Learning what a proteasome beta subunit asks of a small binder

The target is a proteasome subunit beta from Cryptophyceae, and the sequence shown may be only one domain of it.

Target sequence: MDHLLGLVGDGYALVAADRNVNHSIIAVKHDEDKILKLDNSKLLGCVGELGDTKNFSEYVQKNMALYALRNGCHLSTHAAAHFVRGEIAHAIRHSPKMCNMILVGFDGDSGPSLYHIDYLGGMHRMNYGAHGYGGFFASSLMDRLWRPNMPLEEGIQLMKKAFAEINQRFLVGGATFTLKVVDKDGTRIIDLGEQNNSMQT

Starting binder, the first reference: SKEEDLKLVEKFAKIMRKQFRSIIREYNKNADKKGTSEEERRLDRKGLEGFFFFEFKRFLRALNLDPKDPEYEREFREIFLQ

Folding the sequences together gives this model.
């Protein structure tokens, strides 16, 4: 069961996904990165059916790279969102792709954005959003605490609080998550330090 | 056709069943650690089942299928609740 969260702040957008917690020996070796870099200005978080998520996210990445090679420029975040949605909507009637996604990006003319895209082809531009059953609890927290133009550190703290809310209800607080940011300077991983002790005692 | 649509419902139900079973395994592991009561576990399972039935109705609407059609619901239930 995978959770995906995102939010928009002052000049940046964040996306985060949980890592698989050890359920088997595979999970001990597992460092699943569910947040794919599409290009230097876009990140795609993708959760759901494992084969679908990997295959679909790589398909999107390859097609966007091909577009950039052919045209000498990258898609805008909005255009990338429509491409992703179009592929999901086409698939629902043929071979459904069970992928839930958050696309975040930074465009020089319009700044940061977030698109919430579900496996049924629903797409909404949002300031924050979530996927996963536990995402209902994270969304409730964000409804109360999210504010426009949050400095990056405040956005990071809100994401930490949101994942703590999920872990409190679904998992004993051993679950870790990956957090990435996109801004005018590109994409990067946010170093969270040791997560096992962060929200416990 | 109805036959093709029922095949899509079957595929969806199998995927939802797999996800439901995975979530229940992780939930039970956590509930064992916490000592969650059997009554609380029963209510949480029922809530999770309700979530998946809601997702099923969303799936039918996305295909422009009648969410009140008992044949689709029967097909989903027979697979999901296995």
């Amino acid at each position: 069961m995978d959770h995906l969260l995102g939010l928009v702040g002052d000049g940046y957008a964040l996306v985060a996904a949980d890592r698989n917690v050890n359920h088997s020996i595979i999970a001990v070796k597992h460092d699943e990165d569910k947040i794919l870099k599409l290009d230097n200005s876009k990140l795609l978080g993708c959760v759901g059916e494992l084969g679908d998520t990997k295959n679909f996210s790589e398909y999107v990445q390859k097609n966007m790279a091909l577009y950039a090679l052919r045209n000498g420029c990258h898609l805008s975040t909005h255009a990338a969102a429509h491409f992703v949605r179009g592929e999901i909507a086409h698939a629902i009637r043929h071979s459904p792709k069970m992928c839930n996604m958050i696309l975040v990006g930074f465009d020089g003319d319009s700044g940061p954005s977030l698109y919430h895209i579900d496996y049924l082809g629903g797409m909404h531009r949002m300031n924050y959003g979530a996927h996963g059953y536990g995402g209902f609890f994270a969304s409730s927290l964000m409804d109360r605490l999210w504010r426009p133009n949050m400095p990056l550190e405040e956005g990071i703290q809100l994401m930490k609080k949101a994942f703590a809310e999920i872990n409190q209800r679904f998992l004993v607080g051993g679950a870790t998550f990956t957090l990435k940011v996109v801004d005018k300077d590109g994409t990067r991983i946010i170093d969270l330090g040791e997560q096992n002790n962060s929200m416990q005692t | 056709s109805k036959e093709e649509d029922l095949k899509l419902v079957e595929k969806f139900a199998k995927i939802m069943r797999k996800q439901f079973r995975s979530i229940i395994r992780e939930y039970n592991k956590n509930a064992d650690k916490k000592g969650t009561s059997e009554e609380e576990r029963r209510l949480d399972r029922k809530g999770l089942e309700g979530f998946f039935f809601f997702e099923f109705k969303r799936f039918l609407r996305a295909l422009n299928l009648d969410p009140k059609d008992p044949e689709y619901e029967r097909e989903f239930r027979e697979i999901f609740l296995q």

Every structure and every outcome described here is computed by a model; none has been measured in an experiment.

What happens if two hydrophobic residues change together, F12M on the binder's first helix and L63Y on its second? In the reference, F12 rests against the target's Y119. L63 sits against the target's I92 and R93, and its own backbone also hydrogen-bonds to R93.

Result: predicted affinity falls, and the starting design remains the reference. The model gives no reliable placement for either new side chain, so the contacts cannot explain the drop. Because the substitutions arrive together, neither can be blamed alone.

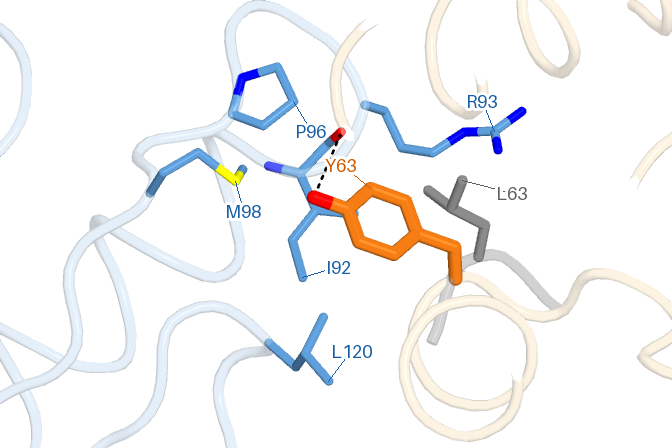
The binder's L63Y substitution, with the old side chain in gray, the new one in orange and the target's I92, R93, P96, M98 and L120 in blue. In every panel, a dashed line is a polar contact in that particular model; the text follows the consensus of the predictions, so the two can differ.

Could position 12 take a different hydrophobic side chain while a nearby positive charge changes form? This mutant carries F12L and K18R, both on helix 1. F12 touches the target's Y119, and K18 forms a salt bridge with the target's E49.

Result: predicted affinity hardly moves, so the reference is kept. L12 now leans on the target's M98 instead of Y119, while R18 keeps the salt bridge with E49. Elsewhere, the binder's E55 loses its hydrogen bond to Y119. The likely reason for the small effect is that both substitutions preserve the basic chemistry: hydrophobic stays hydrophobic, and positive stays positive.

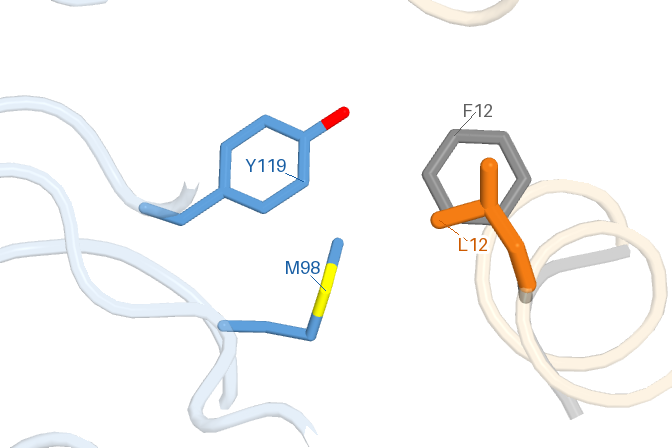
The binder's F12L substitution beside the target's M98 and Y119.

How much does one negative charge matter at position 30? N30D replaces a neutral amide on helix 1 with an acid of nearly the same size. In the reference, N30 lies against the target's L171 and V172.

Result: the substitution is predicted to be damaging, and the reference is unchanged. D30 has no dependable modelled position, so its new contacts are unknown. One plausible inference is that a charge is less welcome than a neutral amide beside nonpolar leucine and valine.

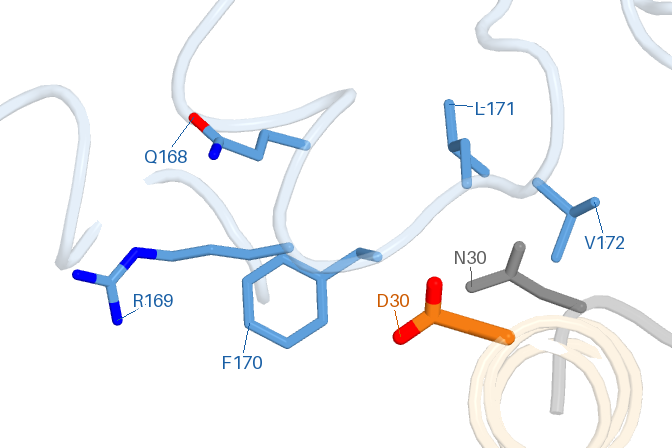
The binder's N30D substitution, shown with the target's Q168, R169, F170, L171 and V172.

Now consider E55Y, in the middle of the binder's second helix. E55 is a charged residue that hydrogen-bonds to the target's Y119. Can a large aromatic ring with a hydroxyl group take over?

Result: predicted affinity falls sharply, and the reference stays in place. No trustworthy contacts are available for Y55. The ring is much bulkier than glutamate and lacks its charge, so a poor fit is a reasonable guess, but only a guess.

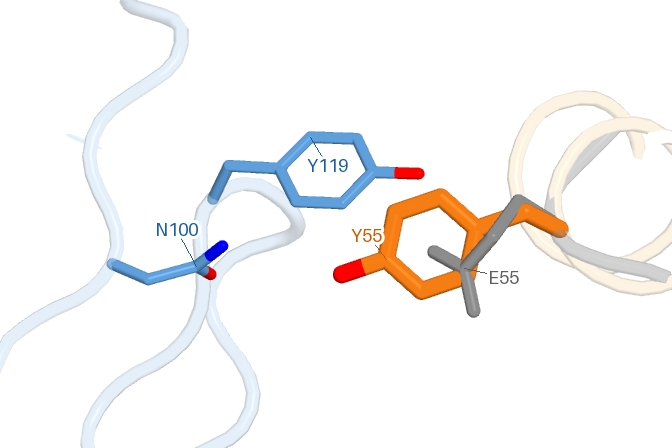
The binder's E55Y substitution laid onto the earlier design's pose, near the target's N100 and Y119.

What if two charged residues on helix 2 both become uncharged? The mutant combines E55L with R58Y. E55 hydrogen-bonds to the target's Y119; R58 forms a salt bridge with the target's D118 and also covers L120.

Result: this pair is predicted to be strongly damaging, so neither substitution is carried forward. The model does not settle on a position for L55 or Y58. Neither new side chain has the charge of the old one, and tyrosine cannot rebuild an arginine's salt bridge with D118, which probably contributes. The trial does not divide the loss between the two positions.

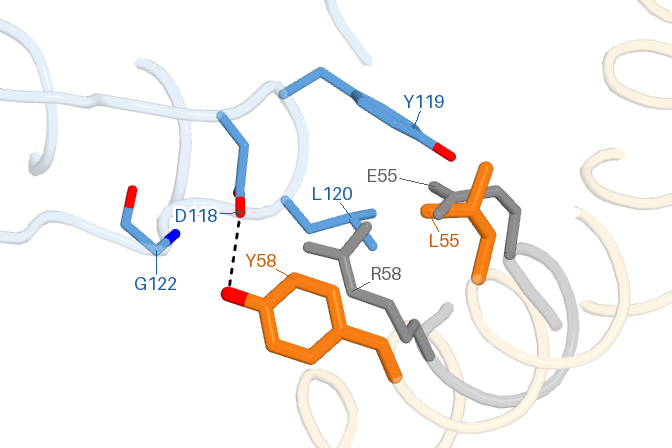
The binder's E55L and R58Y substitutions, with the target's D118, Y119, L120 and G122.

Would a much larger side chain find more to touch at position 15? I15W puts tryptophan on helix 1 where isoleucine meets only the target's M98.

Result: predicted affinity rises, and the I15W mutant becomes the reference. W15 reaches the target's G48, E49, M98 and Y119. Around it, L8 gains contact with R93, and K11 gains contact with M98 and a side-chain hydrogen bond to the backbone of P96, while F59 loses L120. Tryptophan's broad aromatic surface is the likely source of the wider contact.

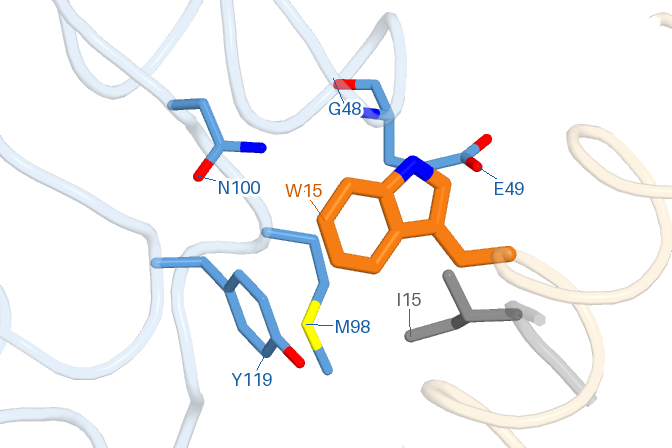
The binder's I15W substitution, with the target's G48, E49, M98, N100 and Y119.

Does the sign of the charge matter at position 29? K29E reverses it on helix 1, where the lysine lies along the target's V172.

Result: the substitution is predicted to be tolerated, with no real change in affinity, and the reference keeps its lysine. E29 still touches V172. Since valine carries no charge, it is reasonable that it shows little preference between the two.

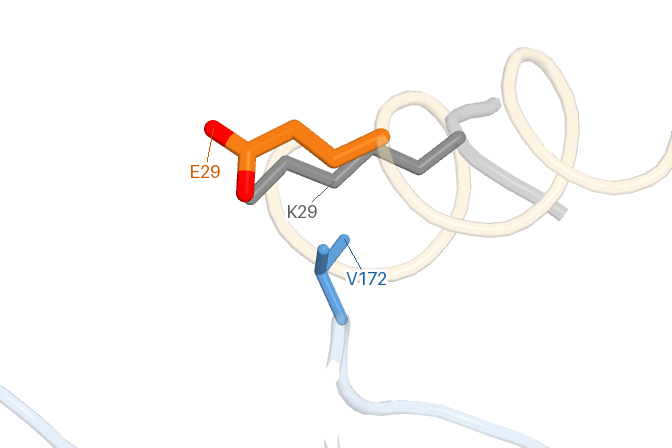
The binder's K29E substitution beside the target's V172.

How exacting is the target about the shape of a hydrophobic residue? L8I, near the start of helix 1, swaps leucine for its isomer. In the reference, L8 touches the target's R93 and P96.

Result: predicted affinity falls, and L8 is retained. I8 keeps P96 but no longer meets R93. Elsewhere, F59 gains Y119 and K29 loses V172. Isoleucine has the same number of atoms but branches closer to the backbone, so shape, rather than greasiness, may be what matters.

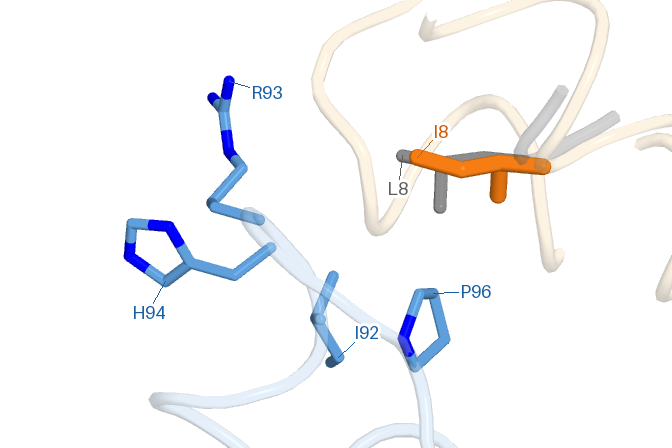
The binder's L8I substitution, with the target's I92, R93, H94 and P96.

Can a long, charged side chain be trimmed to a short polar one? K11S does this on helix 1. K11 makes a salt bridge with the target's D52, hydrogen-bonds through its side chain to the backbone of P96, and lies against M98.

Result: the trimmed mutant is predicted to bind less well, and the reference stands. S11 has no lasting contact with the target. F59 regains L120, but W15 loses G48 and K29 loses V172. Serine is probably too short, and has no charge, to replace what lysine does here.

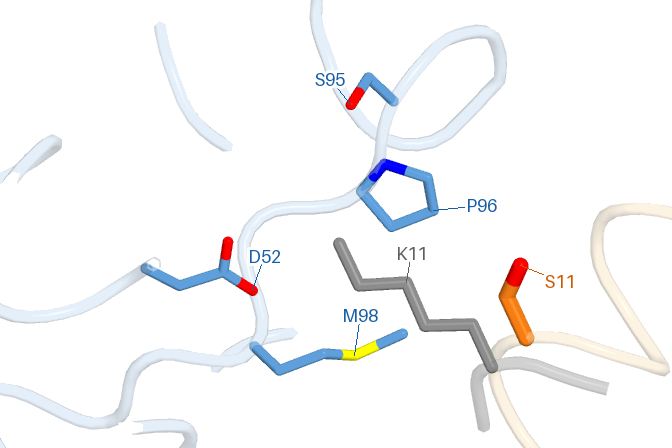
The binder's K11S substitution, with the target's D52, S95, P96 and M98.

Is one flexible hydrophobic side chain as good as another at position 63? L63M tests this on helix 2, where L63 covers the target's I92 and R93 and its backbone hydrogen-bonds to R93.

Result: predicted affinity falls, so leucine stays in the reference. M63 still touches I92 and R93, but the backbone hydrogen bond is no longer seen; F51 meanwhile gains F136. The missing bond may account for the loss, since the hydrophobic contact survives.

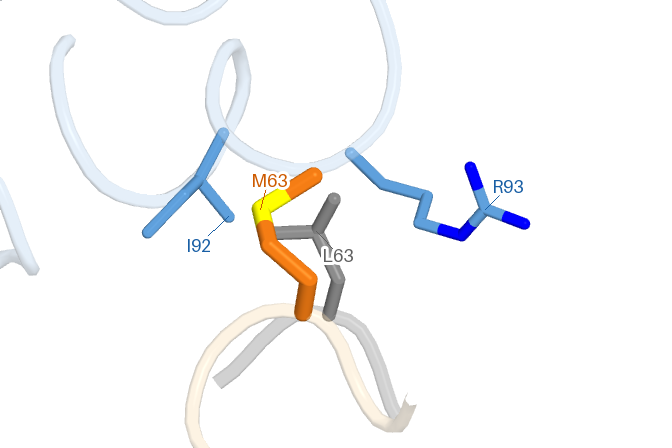
The binder's L63M substitution against the target's I92 and R93.

What do two new amides do? This mutant carries E26Q on helix 1 and G47N on helix 2. E26 touches the target's L171, while G47 has no lasting contact with the target.

Result: predicted affinity rises, and both substitutions enter the reference. Yet the new contacts are faint: Q26 grazes M1, N20, F170 and L171, and N47 grazes Y133. They do not clearly explain the gain, and nothing here shows which substitution earns it.

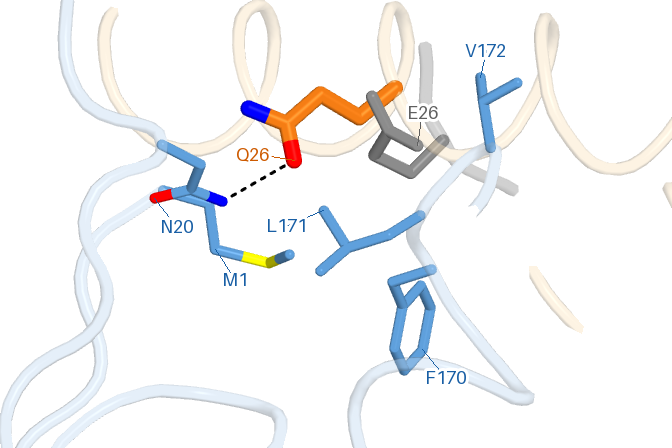
The binder's E26Q substitution, with the target's M1, N20, F170, L171 and V172.

Position 8 lies near a positively charged target residue, R93. Would an acid suit it? L8E removes a leucine that touches R93 and P96.

Result: predicted affinity drops steeply, and the reference is unaltered. E8 touches P96 but forms no salt bridge with R93. Q26 gains F170 and F59 gains M98, whereas K18 loses its salt bridge with E49. A likely cost is placing a charge where a hydrophobic side chain had been.

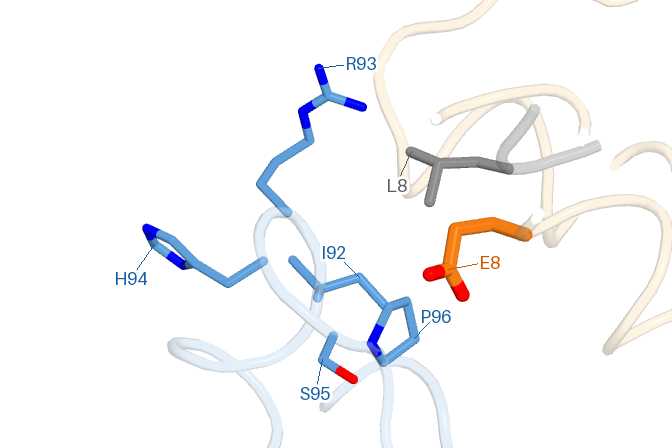
The binder's L8E substitution, with the target's I92, R93, H94, S95 and P96.

If position 8 favors something hydrophobic, would a larger aromatic do? L8F replaces the same leucine, again in contact with the target's R93 and P96.

Result: this substitution too is predicted to be damaging, and L8 remains. F8 touches P96 but not R93. The phenylalanine ring is bigger and stiffer than leucine, and may simply fit this spot less well.

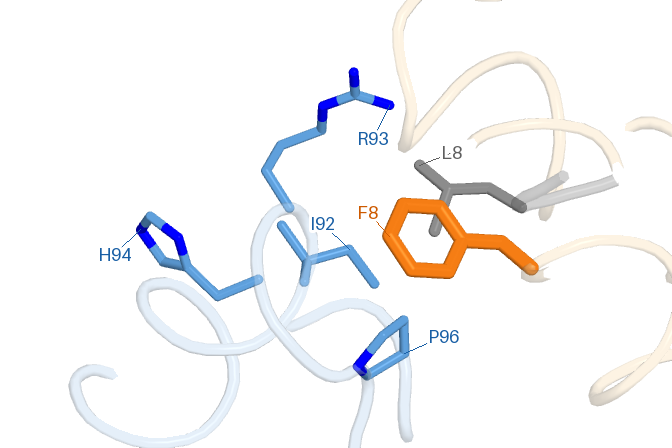
The binder's L8F substitution, with the target's I92, R93, H94 and P96.

Can a residue that does nothing at the interface be put to work? D44F places an aromatic ring on helix 2, where D44 has no lasting contact with the target.

Result: the substitution is predicted to be advantageous, and the D44F mutant is the new reference. F44 meets the target's Y133 and F170. Nearby, S22 gains M1, and Q26 gains F170 and a side-chain hydrogen bond to the backbone of M1; N30 loses L171. Aromatic contact with two aromatic target residues is the probable benefit.

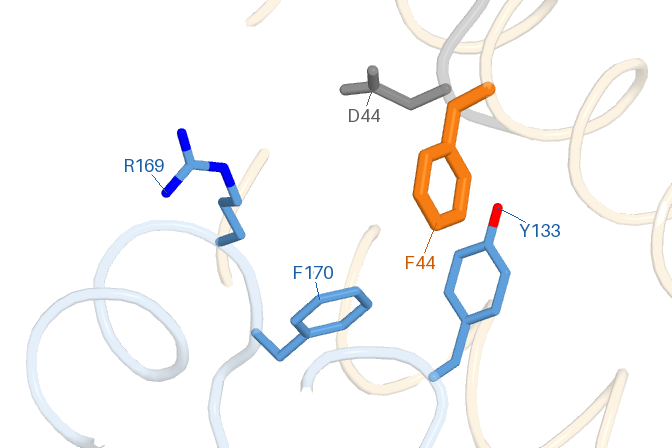
The binder's D44F substitution, with the target's Y133, R169 and F170.

What if L8F is combined with Q26E, both on helix 1? L8 touches the target's R93 and P96. Q26 now touches M1, F170, L171 and V172, its side chain hydrogen-bonds to the backbone of M1, and its backbone pairs with that of L171.

Result: predicted affinity falls, and neither substitution is kept. F8 meets R93, H94 and P96, but E26 retains only F170. K11 gains a salt bridge with D52 and F12 gains M98, while Y27 loses F170, K29 loses L171 and N30 loses R169. The lost hydrogen bonds at position 26 may contribute, but L8F was already unfavorable alone in an earlier reference, so the share due to Q26E is unclear.

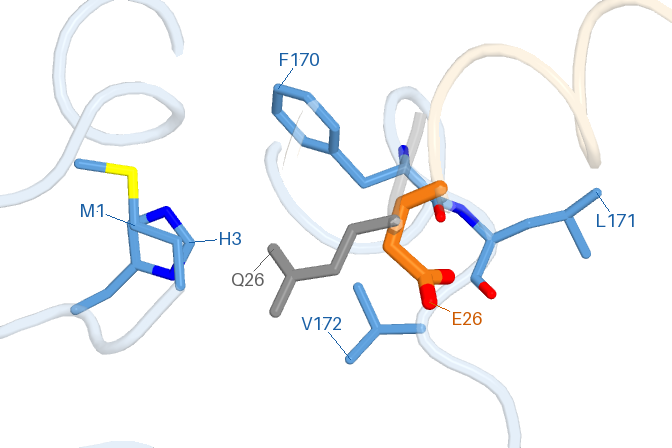
The binder's Q26E substitution, with the target's M1, H3, F170, L171 and V172.

How does the interface respond when two aromatic residues shrink? The mutant combines W15F on helix 1 with F44I on helix 2. W15 touches the target's E49, M98 and Y119; F44 touches Y133 and F170.

Result: the pair is predicted to weaken binding, and the reference keeps both larger rings. F15 holds G48, E49 and M98 but loses Y119, and I44 has no lasting target contact. Elsewhere, Q19 gains M1 and F59 gains L120, while K11 loses M98, S22 loses M1 and N30 loses F170. Reduced aromatic surface is a sensible explanation, though the two effects cannot be separated.

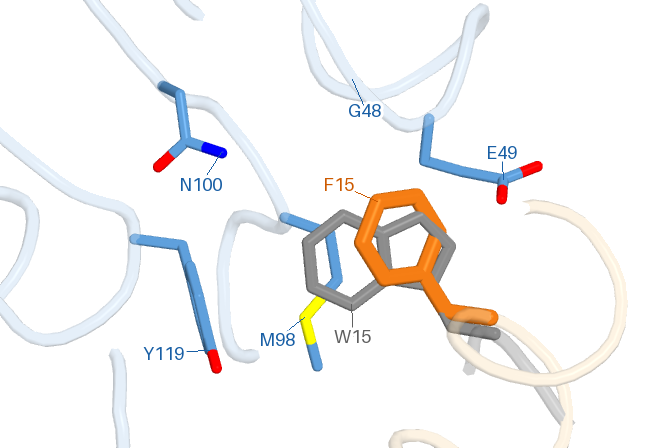
The binder's W15F substitution, with the target's G48, E49, M98, N100 and Y119.

Is bigger always better for a hydrophobic contact? F59V, on helix 2, exchanges a phenylalanine that only brushes the target's L120 for a much smaller valine.

Result: predicted affinity rises, and F59V joins the reference. V59 touches both Y119 and L120. F12 gains P96, M98 and L120, while S22 loses M1. The smaller side chain may relieve crowding and let neighboring residues meet the target more fully.

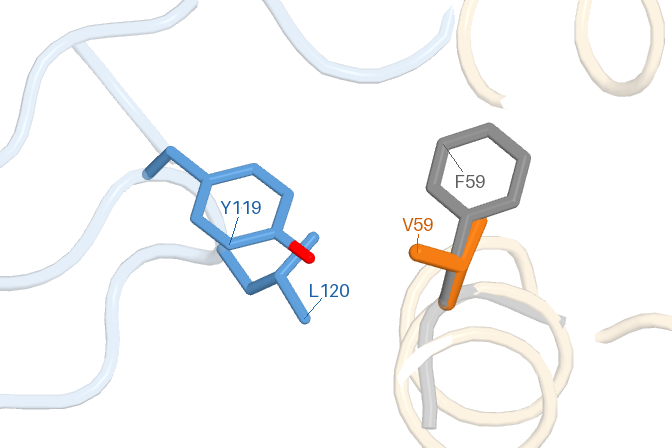
The binder's F59V substitution beside the target's Y119 and L120.

That mutant is the best design overall, carrying I15W, E26Q, G47N, D44F and F59V, and its predicted affinity is far above that of the starting design.

Final binder sequence: SKEEDLKLVEKFAKWMRKQFRSIIRQYNKNADKKGTSEEERRLFRKNLEGFFFFEFKRVLRALNLDPKDPEYEREFREIFLQ

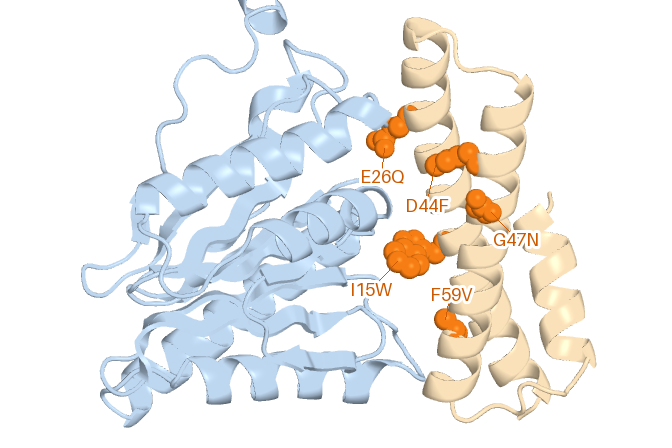
The whole final complex, with the target in pale blue, the binder in pale orange and the side chains that differ from the start as orange spheres.

What does this target want from a binder? The predictions favor two helices that combine well-fitted hydrophobic contacts with a few well-placed charges. On helix 1, position 8 calls for leucine: isoleucine and phenylalanine are both predicted to be worse, and glutamate much worse. Position 15 favors tryptophan over isoleucine, spreading across E49, M98 and Y119 of the target; phenylalanine there was tried only alongside another change. Position 12 is hydrophobic, and leucine appears acceptable in its one paired trial.

Polar positions have their own demands. Lysine at 11 is favored over serine, and a positive charge at 18 suits the target's E49, with arginine apparently able to stand in for lysine. Asparagine at 30 is favored over aspartate. Glutamine at 26 sits well against M1 and L171 in the final model, but its separate value is unproven, as is that of asparagine at 47. Position 29 accepts either charge.

On helix 2, phenylalanine at 44 is favored over aspartate and meets Y133 and F170. Glutamate at 55 should be kept, since tyrosine is predicted to be far worse. Arginine at 58 pairs with D118, and its loss was costly in a mutant that also changed position 55. Valine at 59 is favored over phenylalanine, and leucine at 63 over methionine.

The predictions therefore advise against putting an acid at position 8 or 30, shortening the lysine at 11, or adding bulk without regard to place. Large rings help at 15 and 44, yet a smaller side chain does better at 8 and 59. Fit at each position, more than size alone, is what the model appears to favor.